Mutating a minibinder against a Methylobacterium DUF3168 protein

The surface this binder covered on the DUF3168 domain-containing protein from Methylobacterium was made mostly of beta strands and their adjoining loops. It offered a hydrophobic patch built around tryptophan and leucine side chains, with acidic residues on its flanks. The binder was a 78-residue miniprotein. All structures and changes in binding described here were computed, and none was measured.

Target sequence: MASLDLGEPVGHAVLARLATDPDLRTLIHGRVRDYVRAGEDWPFLRLDPVETTPYEAEGWTGCTCRITVHAFARGERGTTAIQRLAAAAAAALDEADLTLSRGQLLWIAHERSLYVPEPQGPASWHGILRFTAVAIA

Starting binder sequence: MEDEYEEELKGLKVKIRRNPINKSLIRLTLDASEVESEEEIREVVREFLEQNNLELSGFHILPFKDKIRAFLAVTPAQ

This is the structural model for those sequences.
Amino acid sequence: MASLDLGEPVGHAVLARLATDPDLRTLIHGRVRDYVRAGEDWPFLRLDPVETTPYEAEGWTGCTCRITVHAFARGERGTTAIQRLAAAAAAALDEADLTLSRGQLLWIAHERSLYVPEPQGPASWHGILRFTAVAIA
Amino acid sequence: MEDEYEEELKGLKVKIRRNPINKSLIRLTLDASEVESEEEIREVVREFLEQNNLELSGFHILPFKDKIRAFLAVTPAQ
Repeated sequence: MASLDLGEPVGHAVLARLATDPDLRTLIHGRVRDYVRAGEDWPFLRLDPVETTPYEAEGWTGCTCRITVHAFARGERGTTAIQRLAAAAAAALDEADLTLSRGQLLWIAHERSLYVPEPQGPASWHGILRFTAVAIA
Repeated sequence: MEDEYEEELKGLKVKIRRNPINKSLIRLTLDASEVESEEEIREVVREFLEQNNLELSGFHILPFKDKIRAFLAVTPAQ
């Protein structure tokens, strides 16, 4: 049963998609991380480690993935900047066809977005984007 | 077959999409309001397979908003 956990290939494919999507490149210029980087220029995206649970269906084995993308943006008023960044990130991943280094992506869907003001900075917003995906061996 | 098209199967309107990365993976999408049971979905799948001379090797049904999606892994029938 080794290597049925497809979280790592899914995470790398998500990271690559977010880094190369044309609309996102105009907003974040490739600033997509899977780690916390001190002094990161805003706006940017950060991907959490992909959470997996076993997935089994008729004729298939694999994993269900819970994917969290963090977005950070500043604006002078309201939430326009963070909502635009989050919408672009959701559009890049929702229903995307992603090539995995191992296994195959069956589907990925955007579930929800939440927006939280950053307490230490005026007009600074943190977006939390959640996706679900299924990958099969 | 085409990568994406619509067809009537068992009297139901079905949207068919072949995965552009793995051509053996197919998604059928039905309006959830027009489907009363999983058995009806399986009848649609069976008709699709017969019409396209395919065998089923993997299958999963997913309700999604106002739709039902059936994901199929297929191979040519012999």

In the starting model, binder strand residues His60, Leu62, Phe71 and Ala73 covered the patch around target Trp60, Leu106 and Trp107, and the backbone of binder Phe59 hydrogen bonded to that of target Glu58. A binder loop carrying Pro20, Ile21 and Asn22 lay against target Asp97, Leu98, Thr99 and Gln104. Binder arginines supplied the salt bridges: Arg17 to target Asp97, Arg27 and Arg69 to target Glu95, and Arg42 to target Glu58. This sequence served as the first lead, and each design was built on and compared with the current lead.

The first design, R42A, had weaker predicted binding. Arg42, on the binder's first helix, had paired with target Glu58, whereas the short, neutral alanine made no lasting contact. Binder Phe71 also came away from target Leu106. The lost charge pair was the likeliest cause, and the mutation was dropped.

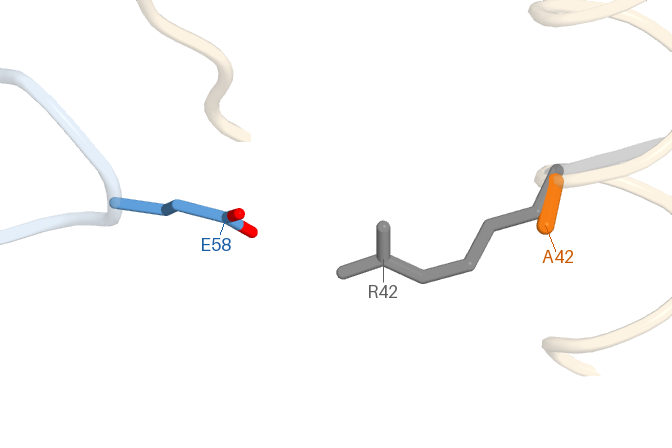
R42A beside target Glu58, with the old side chain in gray, the new one in orange and the target in blue. Throughout, dashed lines are the polar contacts of just the one model drawn; the description keeps to bonds found in a majority of the models.

Next came H60K/L62H/K65M, and predicted binding was stronger. On the binder's fourth strand, Lys60 still lay against target Tyr55, Ala57 and Trp60, but exchanged the histidine's hydrogen bond to Tyr55 for one to the backbone of target Glu56. Lysine can rest its carbon chain on aromatic rings while its amine reaches a polar partner. Binder His62 took over the leucine's contact with target Trp107, and loop position 65 had no steady contact before or after. No single mutation could be credited, and all three went into the current lead.

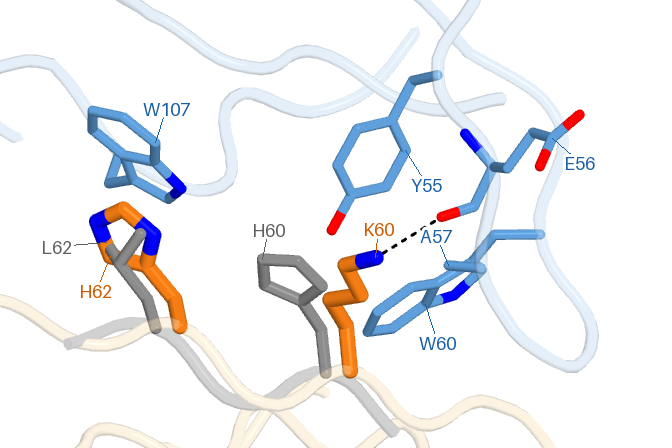
H60K and L62H with target Tyr55, Glu56, Ala57, Trp60 and Trp107.

Y5L/H62V/A73K weakened predicted binding. Binder position 5 made no steady contact either way, and Val62 only grazed target Trp107, where histidine had sat firmly. Lys73, on the fifth strand, still met target Trp60, but binder Lys60 and Phe71 lost that ring, while binder Leu25 and Phe59 gained contacts with it. A long, charged side chain at 73 may have disturbed its neighbours, although the shorter residue at 62 could also have been responsible.

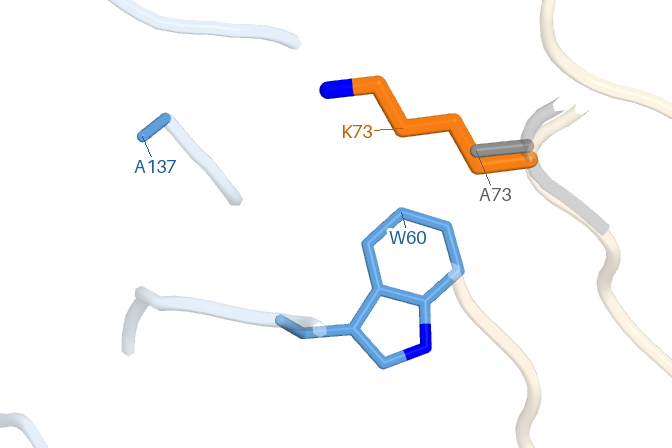
A73K with target Trp60 and Ala137.

With L72I, predicted binding was essentially unchanged. Leucine and isoleucine at this fifth-strand position both merely brushed target Trp60, so moving the side-chain branch probably had little to act on. The lead kept its leucine.

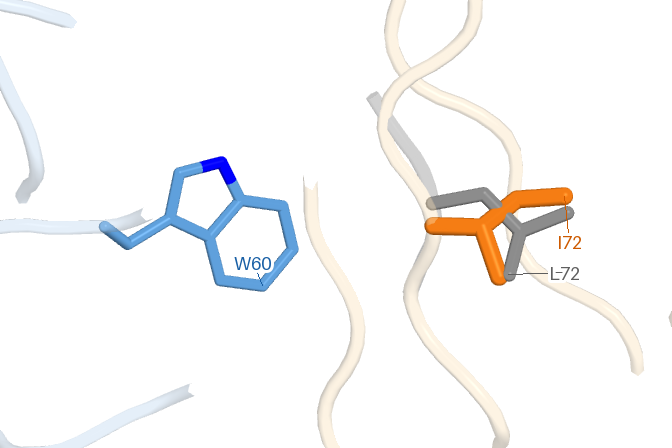
L72I beside target Trp60.

I21F/F59L/F64Y made predicted binding much weaker. Binder Ile21 had nestled against target Asp97, Leu98 and Thr99, Phe59 had lain along target Glu58, and Phe64 had only skimmed target Glu95 and Ala109. The mutant could not be placed reliably on the target, so its contacts were unknown. A phenyl ring might have been too large for the isoleucine's site, but the other mutations could not be excluded.

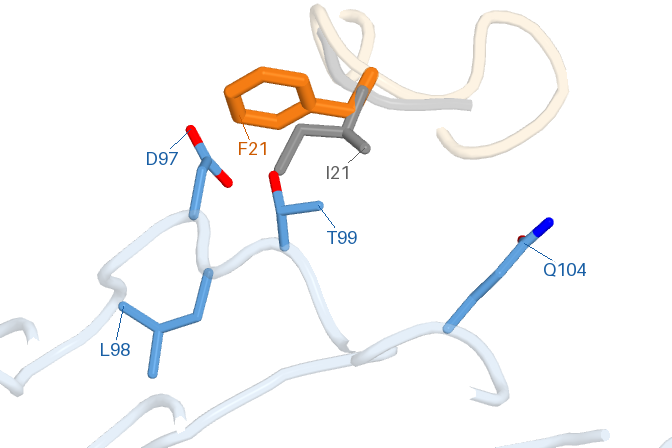
I21F with target Asp97, Leu98, Thr99 and Gln104.

For R17K/F71W/A73L, predicted binding fell sharply. In the lead, binder Arg17 paired with target Asp97, Phe71 sat among target Trp60, Leu106 and Trp107, and Ala73 touched that same Trp60. No trustworthy model of the new complex emerged. Lysine preserved the charge at 17, so crowding from two enlarged fifth-strand residues seemed a reasonable guess.

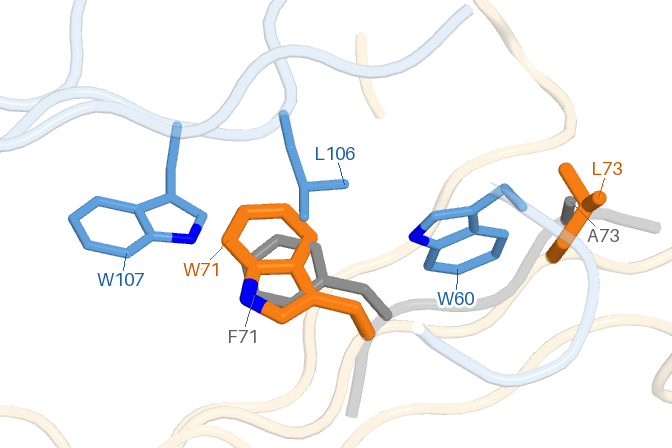
F71W and A73L with target Trp60, Leu106 and Trp107.

The design carrying R17Q/F64Y/F71W was predicted to bind much more weakly. Glutamine removed the charge that had paired with target Asp97, tyrosine added a hydroxyl at a marginal contact, and tryptophan enlarged the ring facing the hydrophobic patch. The binder's position was again uncertain. Sharing F71W with the previous design cast suspicion on that mutation, though it was never tried alone.

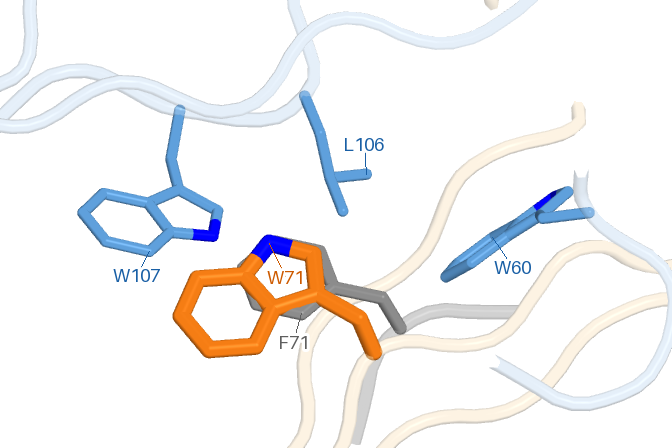
F71W with target Trp60, Leu106 and Trp107.

R42N gave far weaker predicted binding. Like alanine, asparagine gave up the salt bridge to target Glu58. Binder Phe59 also stopped resting against that glutamate, and binder Lys60 lost its hydrogen bond to target Glu56. New contacts from binder Leu25 to target Leu106 and binder Arg69 to target Glu95 evidently did not compensate. This supported a role for Arg42, without clearly explaining why the loss was larger than with alanine in the earlier lead.

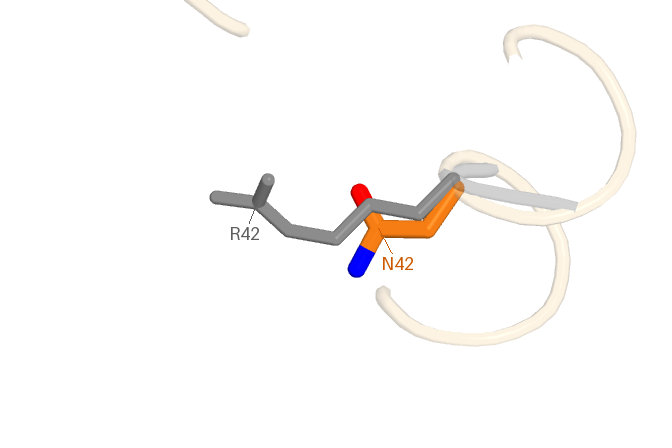
R42N, with the old binder laid onto the new pose and no target residue near enough to draw.

After N19I, predicted binding was much weaker. Asn19, in the binder loop, had only lightly touched target Leu105, and the mutant had no dependable placement, so the contacts did not explain the result. Asparagine often stabilizes turns through local hydrogen bonds, and isoleucine may have altered the loop that presented binder Pro20, Ile21 and Asn22.

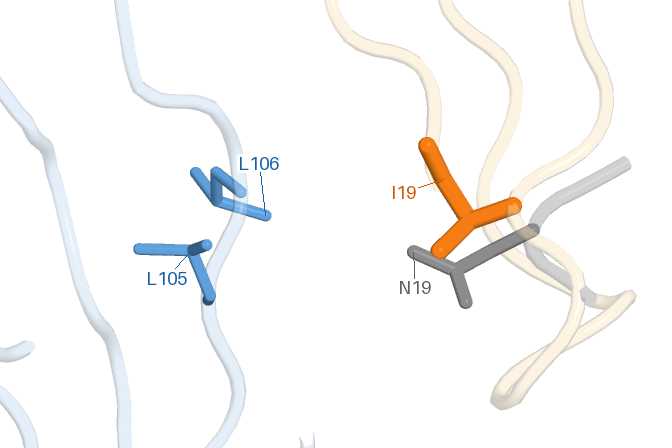
N19I with target Leu105 and Leu106.

A73G made predicted binding much stronger. The alanine methyl on the binder's fifth strand had pressed on target Trp60, whereas glycine hardly reached it. Elsewhere, binder His62 came against target Tyr55 and hydrogen bonded to it. Removing the methyl may have let the binder sheet settle more comfortably over the bulky tryptophan, despite glycine's usual cost in a strand. This design became the current lead.

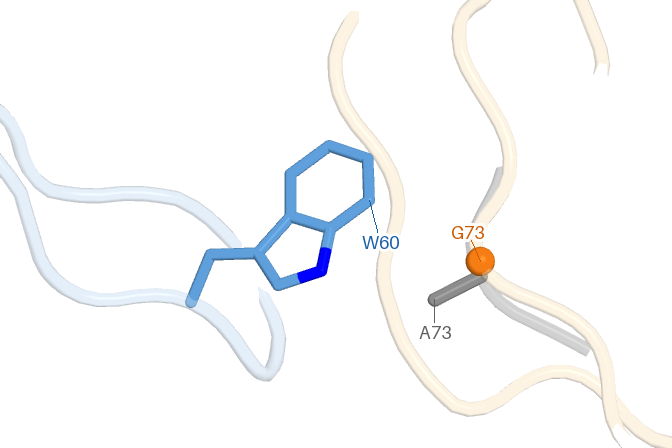
A73G beside target Trp60.

With R69H, predicted binding strengthened. This fifth-strand position gave up its salt bridge to target Glu95 and instead set a histidine ring against target Trp107. Binder Arg27 also reached Trp107, and binder Lys60 and His62 both met target Val134, although His62 left target Tyr55. Better coverage of the hydrophobic patch probably outweighed the lost charge pair, especially as binder Arg27 still paired with Glu95. The mutation was carried forward.

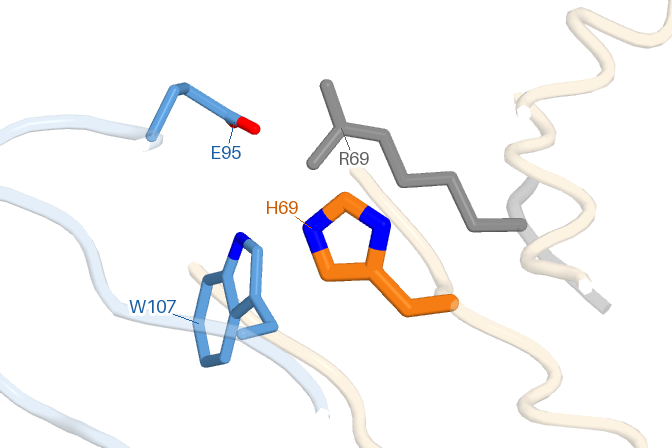
R69H with target Glu95 and Trp107.

P20Q/R42E/M65P led to much weaker predicted binding. Binder Gln20 stayed against target Asp97 and added a backbone hydrogen bond to it, but Pro65 lost the contact that Met65 had by then made with target Glu111. Binder Glu42 lost the salt bridge and carried the same charge as its former partner, target Glu58. Other polar contacts appeared, while binder Lys60 left target Tyr55 and Trp60, and binder Arg27 left target Trp107. The earlier single mutations at 42 made the charge reversal a likely contributor.

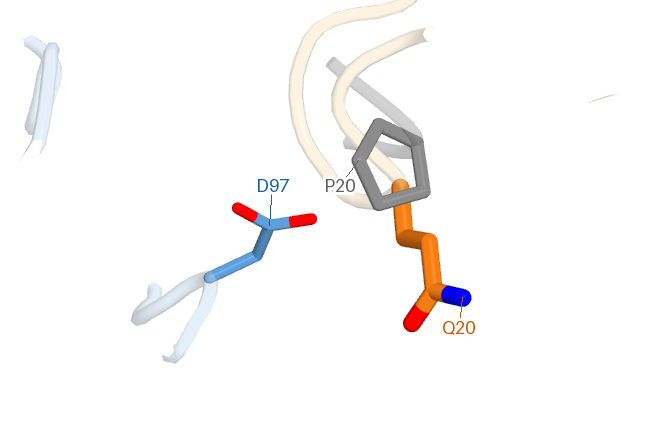
P20Q beside target Asp97.

S57A left predicted binding about where it was. Both serine and alanine at this fourth-strand position made only glancing contact with target Glu58 and Gly59, suggesting that the hydroxyl added little. The mutation was not kept.

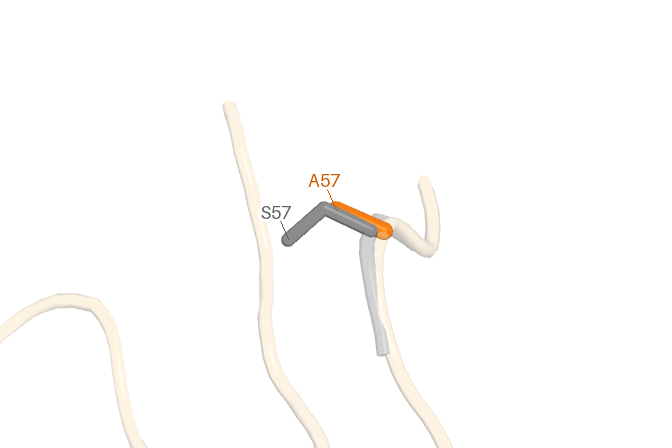
S57A, with no target residue near enough to draw.

For F59M/H62Y/H69E, the prediction was weaker binding. Binder Met59 retained the backbone hydrogen bond to target Glu58 but lost the phenylalanine's packing there. Binder Tyr62 kept target Trp107 and Val134, reached Thr64 and hydrogen bonded to Thr132, while binder Glu69 stayed against Trp107. Contacts from binder Ile21 to target Thr99 and binder Lys60 to target Val134 disappeared. Either the lost packing or a new negative charge near target Glu95 could have outweighed the gains.

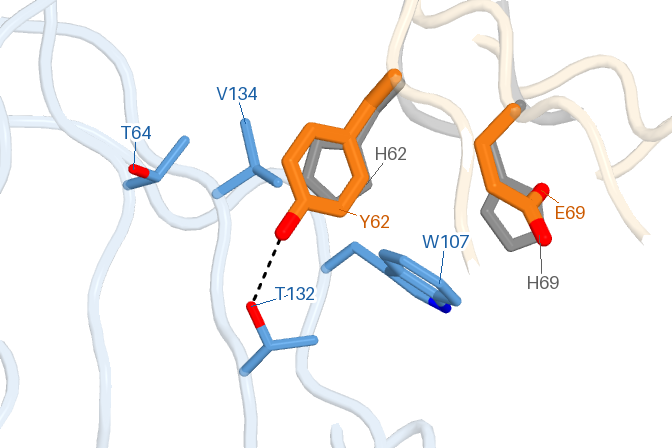
H62Y and H69E with target Thr64, Trp107, Thr132 and Val134.

L25Y/G58V/F59Y greatly weakened predicted binding. On the binder's third strand, Leu25 had touched target Trp60 and Leu106, whereas tyrosine lay against Gln104, Leu106 and Ile136. Binder Val58 put a branched side chain against target Trp60 and Ile136, where glycine had made little contact, and binder Tyr59 preserved the interactions with target Glu58. Extra bulk around the tryptophan may have spoiled the fit, though no mutation was isolated.

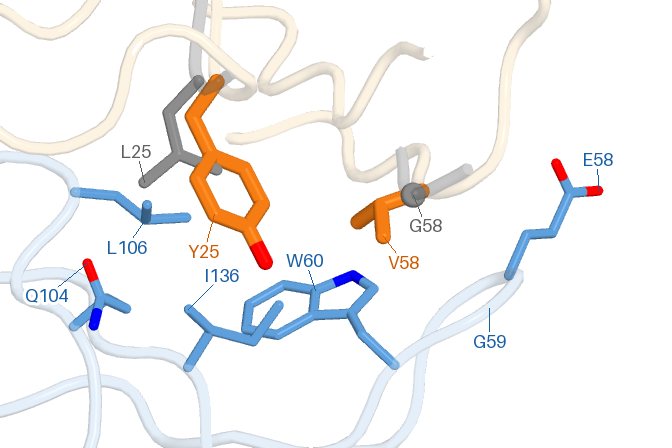
L25Y and G58V with target Glu58, Gly59, Trp60, Gln104, Leu106 and Ile136.

P20E made no appreciable difference to predicted binding. Glu20 in the binder loop stayed against target Asp97 and gained a backbone hydrogen bond to it. Binder Asn19 also bonded to Asp97, and binder Arg17 to the backbone of target Glu95. Repulsion between the new glutamate and the aspartate may have cancelled these gains, and the lead retained proline.

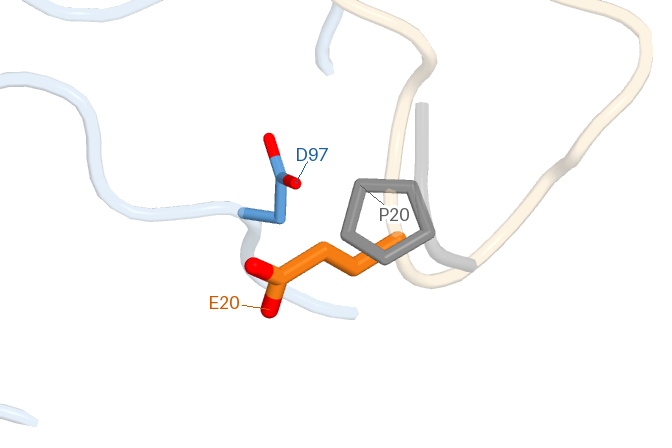
P20E beside target Asp97.

With L25G/R42D/F64H, predicted binding was far weaker. The mutations removed the leucine that had touched target Trp60 and Leu106, reversed the charge facing target Glu58, and put a more polar ring where binder Phe64 had by then settled on target Trp107, Ala109 and Glu111. The complex was too uncertain for new contacts to be read. Losing Arg42 probably contributed, but the share of each mutation was unknown.

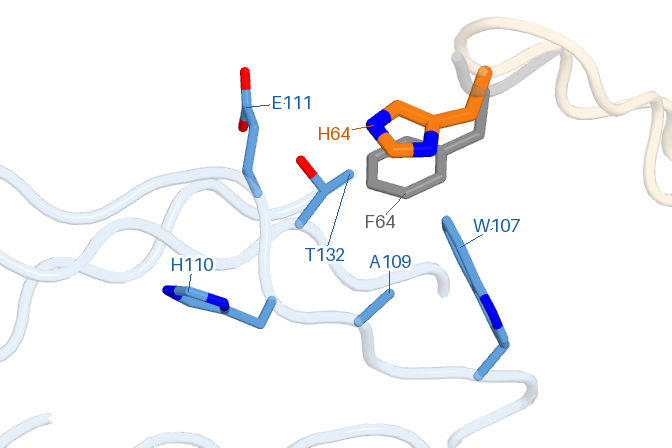
F64H, with the variant laid onto the earlier design's pose, beside target Trp107, Ala109, His110, Glu111 and Thr132.

H62F was predicted to bind about as well as the current lead. Phenylalanine kept the histidine's contacts with target Trp107 and Val134 and extended to Thr64 and Thr132, the latter now also touched by binder Phe64. The contacts did not explain why broader coverage brought no benefit, and His62 stayed.

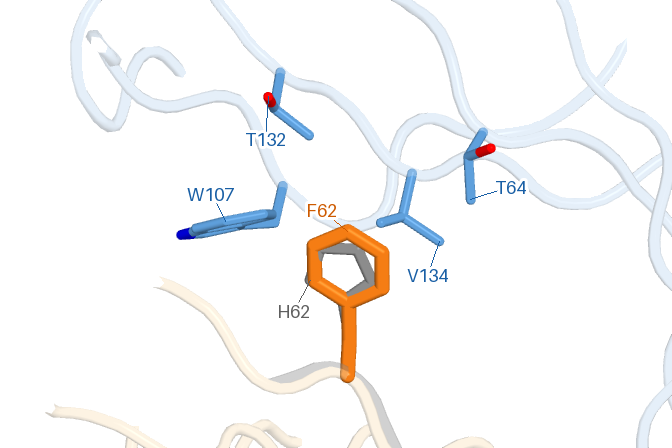
H62F with target Thr64, Trp107, Thr132 and Val134.

The best design overall was H60K/L62H/K65M/R69H/A73G, with much stronger predicted binding than the starting binder and a confidently modelled interface.

Final binder sequence: MEDEYEEELKGLKVKIRRNPINKSLIRLTLDASEVESEEEIREVVREFLEQNNLELSGFKIHPFMDKIHAFLGVTPAQ

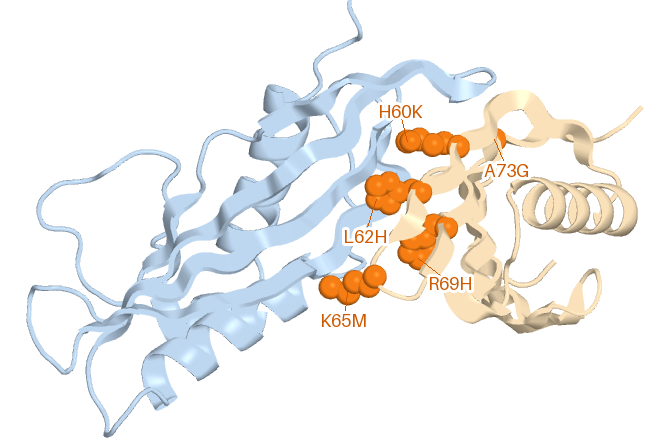
The whole final complex, with the target in pale blue, the binder in pale orange and the side chains that differ from the start as orange spheres.

The predictions favored a binder sheet fitted closely over target Trp60, Leu106, Trp107 and Val134. On the binder, that meant hydrophobic Leu25, Phe64 and Phe71, the long chain of Lys60, and a ring at 62, where histidine and phenylalanine served about equally. The clearest individual gains came from glycine at 73, facing target Trp60, and histidine at 69, facing target Trp107. Around this patch, the predictions favored keeping binder Arg42 opposite target Glu58 and Asn19 in the binder loop. Binder Arg17, Ile21, Arg27 and Phe59 also held the rim, though none was tested alone, while positions 20, 57 and 72 tolerated the single mutations tried. The changes to avoid were short neutral or acidic residues at 42, isoleucine at 19 and, on the less certain evidence of combined mutations, added bulk near target Trp60 at binder positions 25, 58, 71 and 73.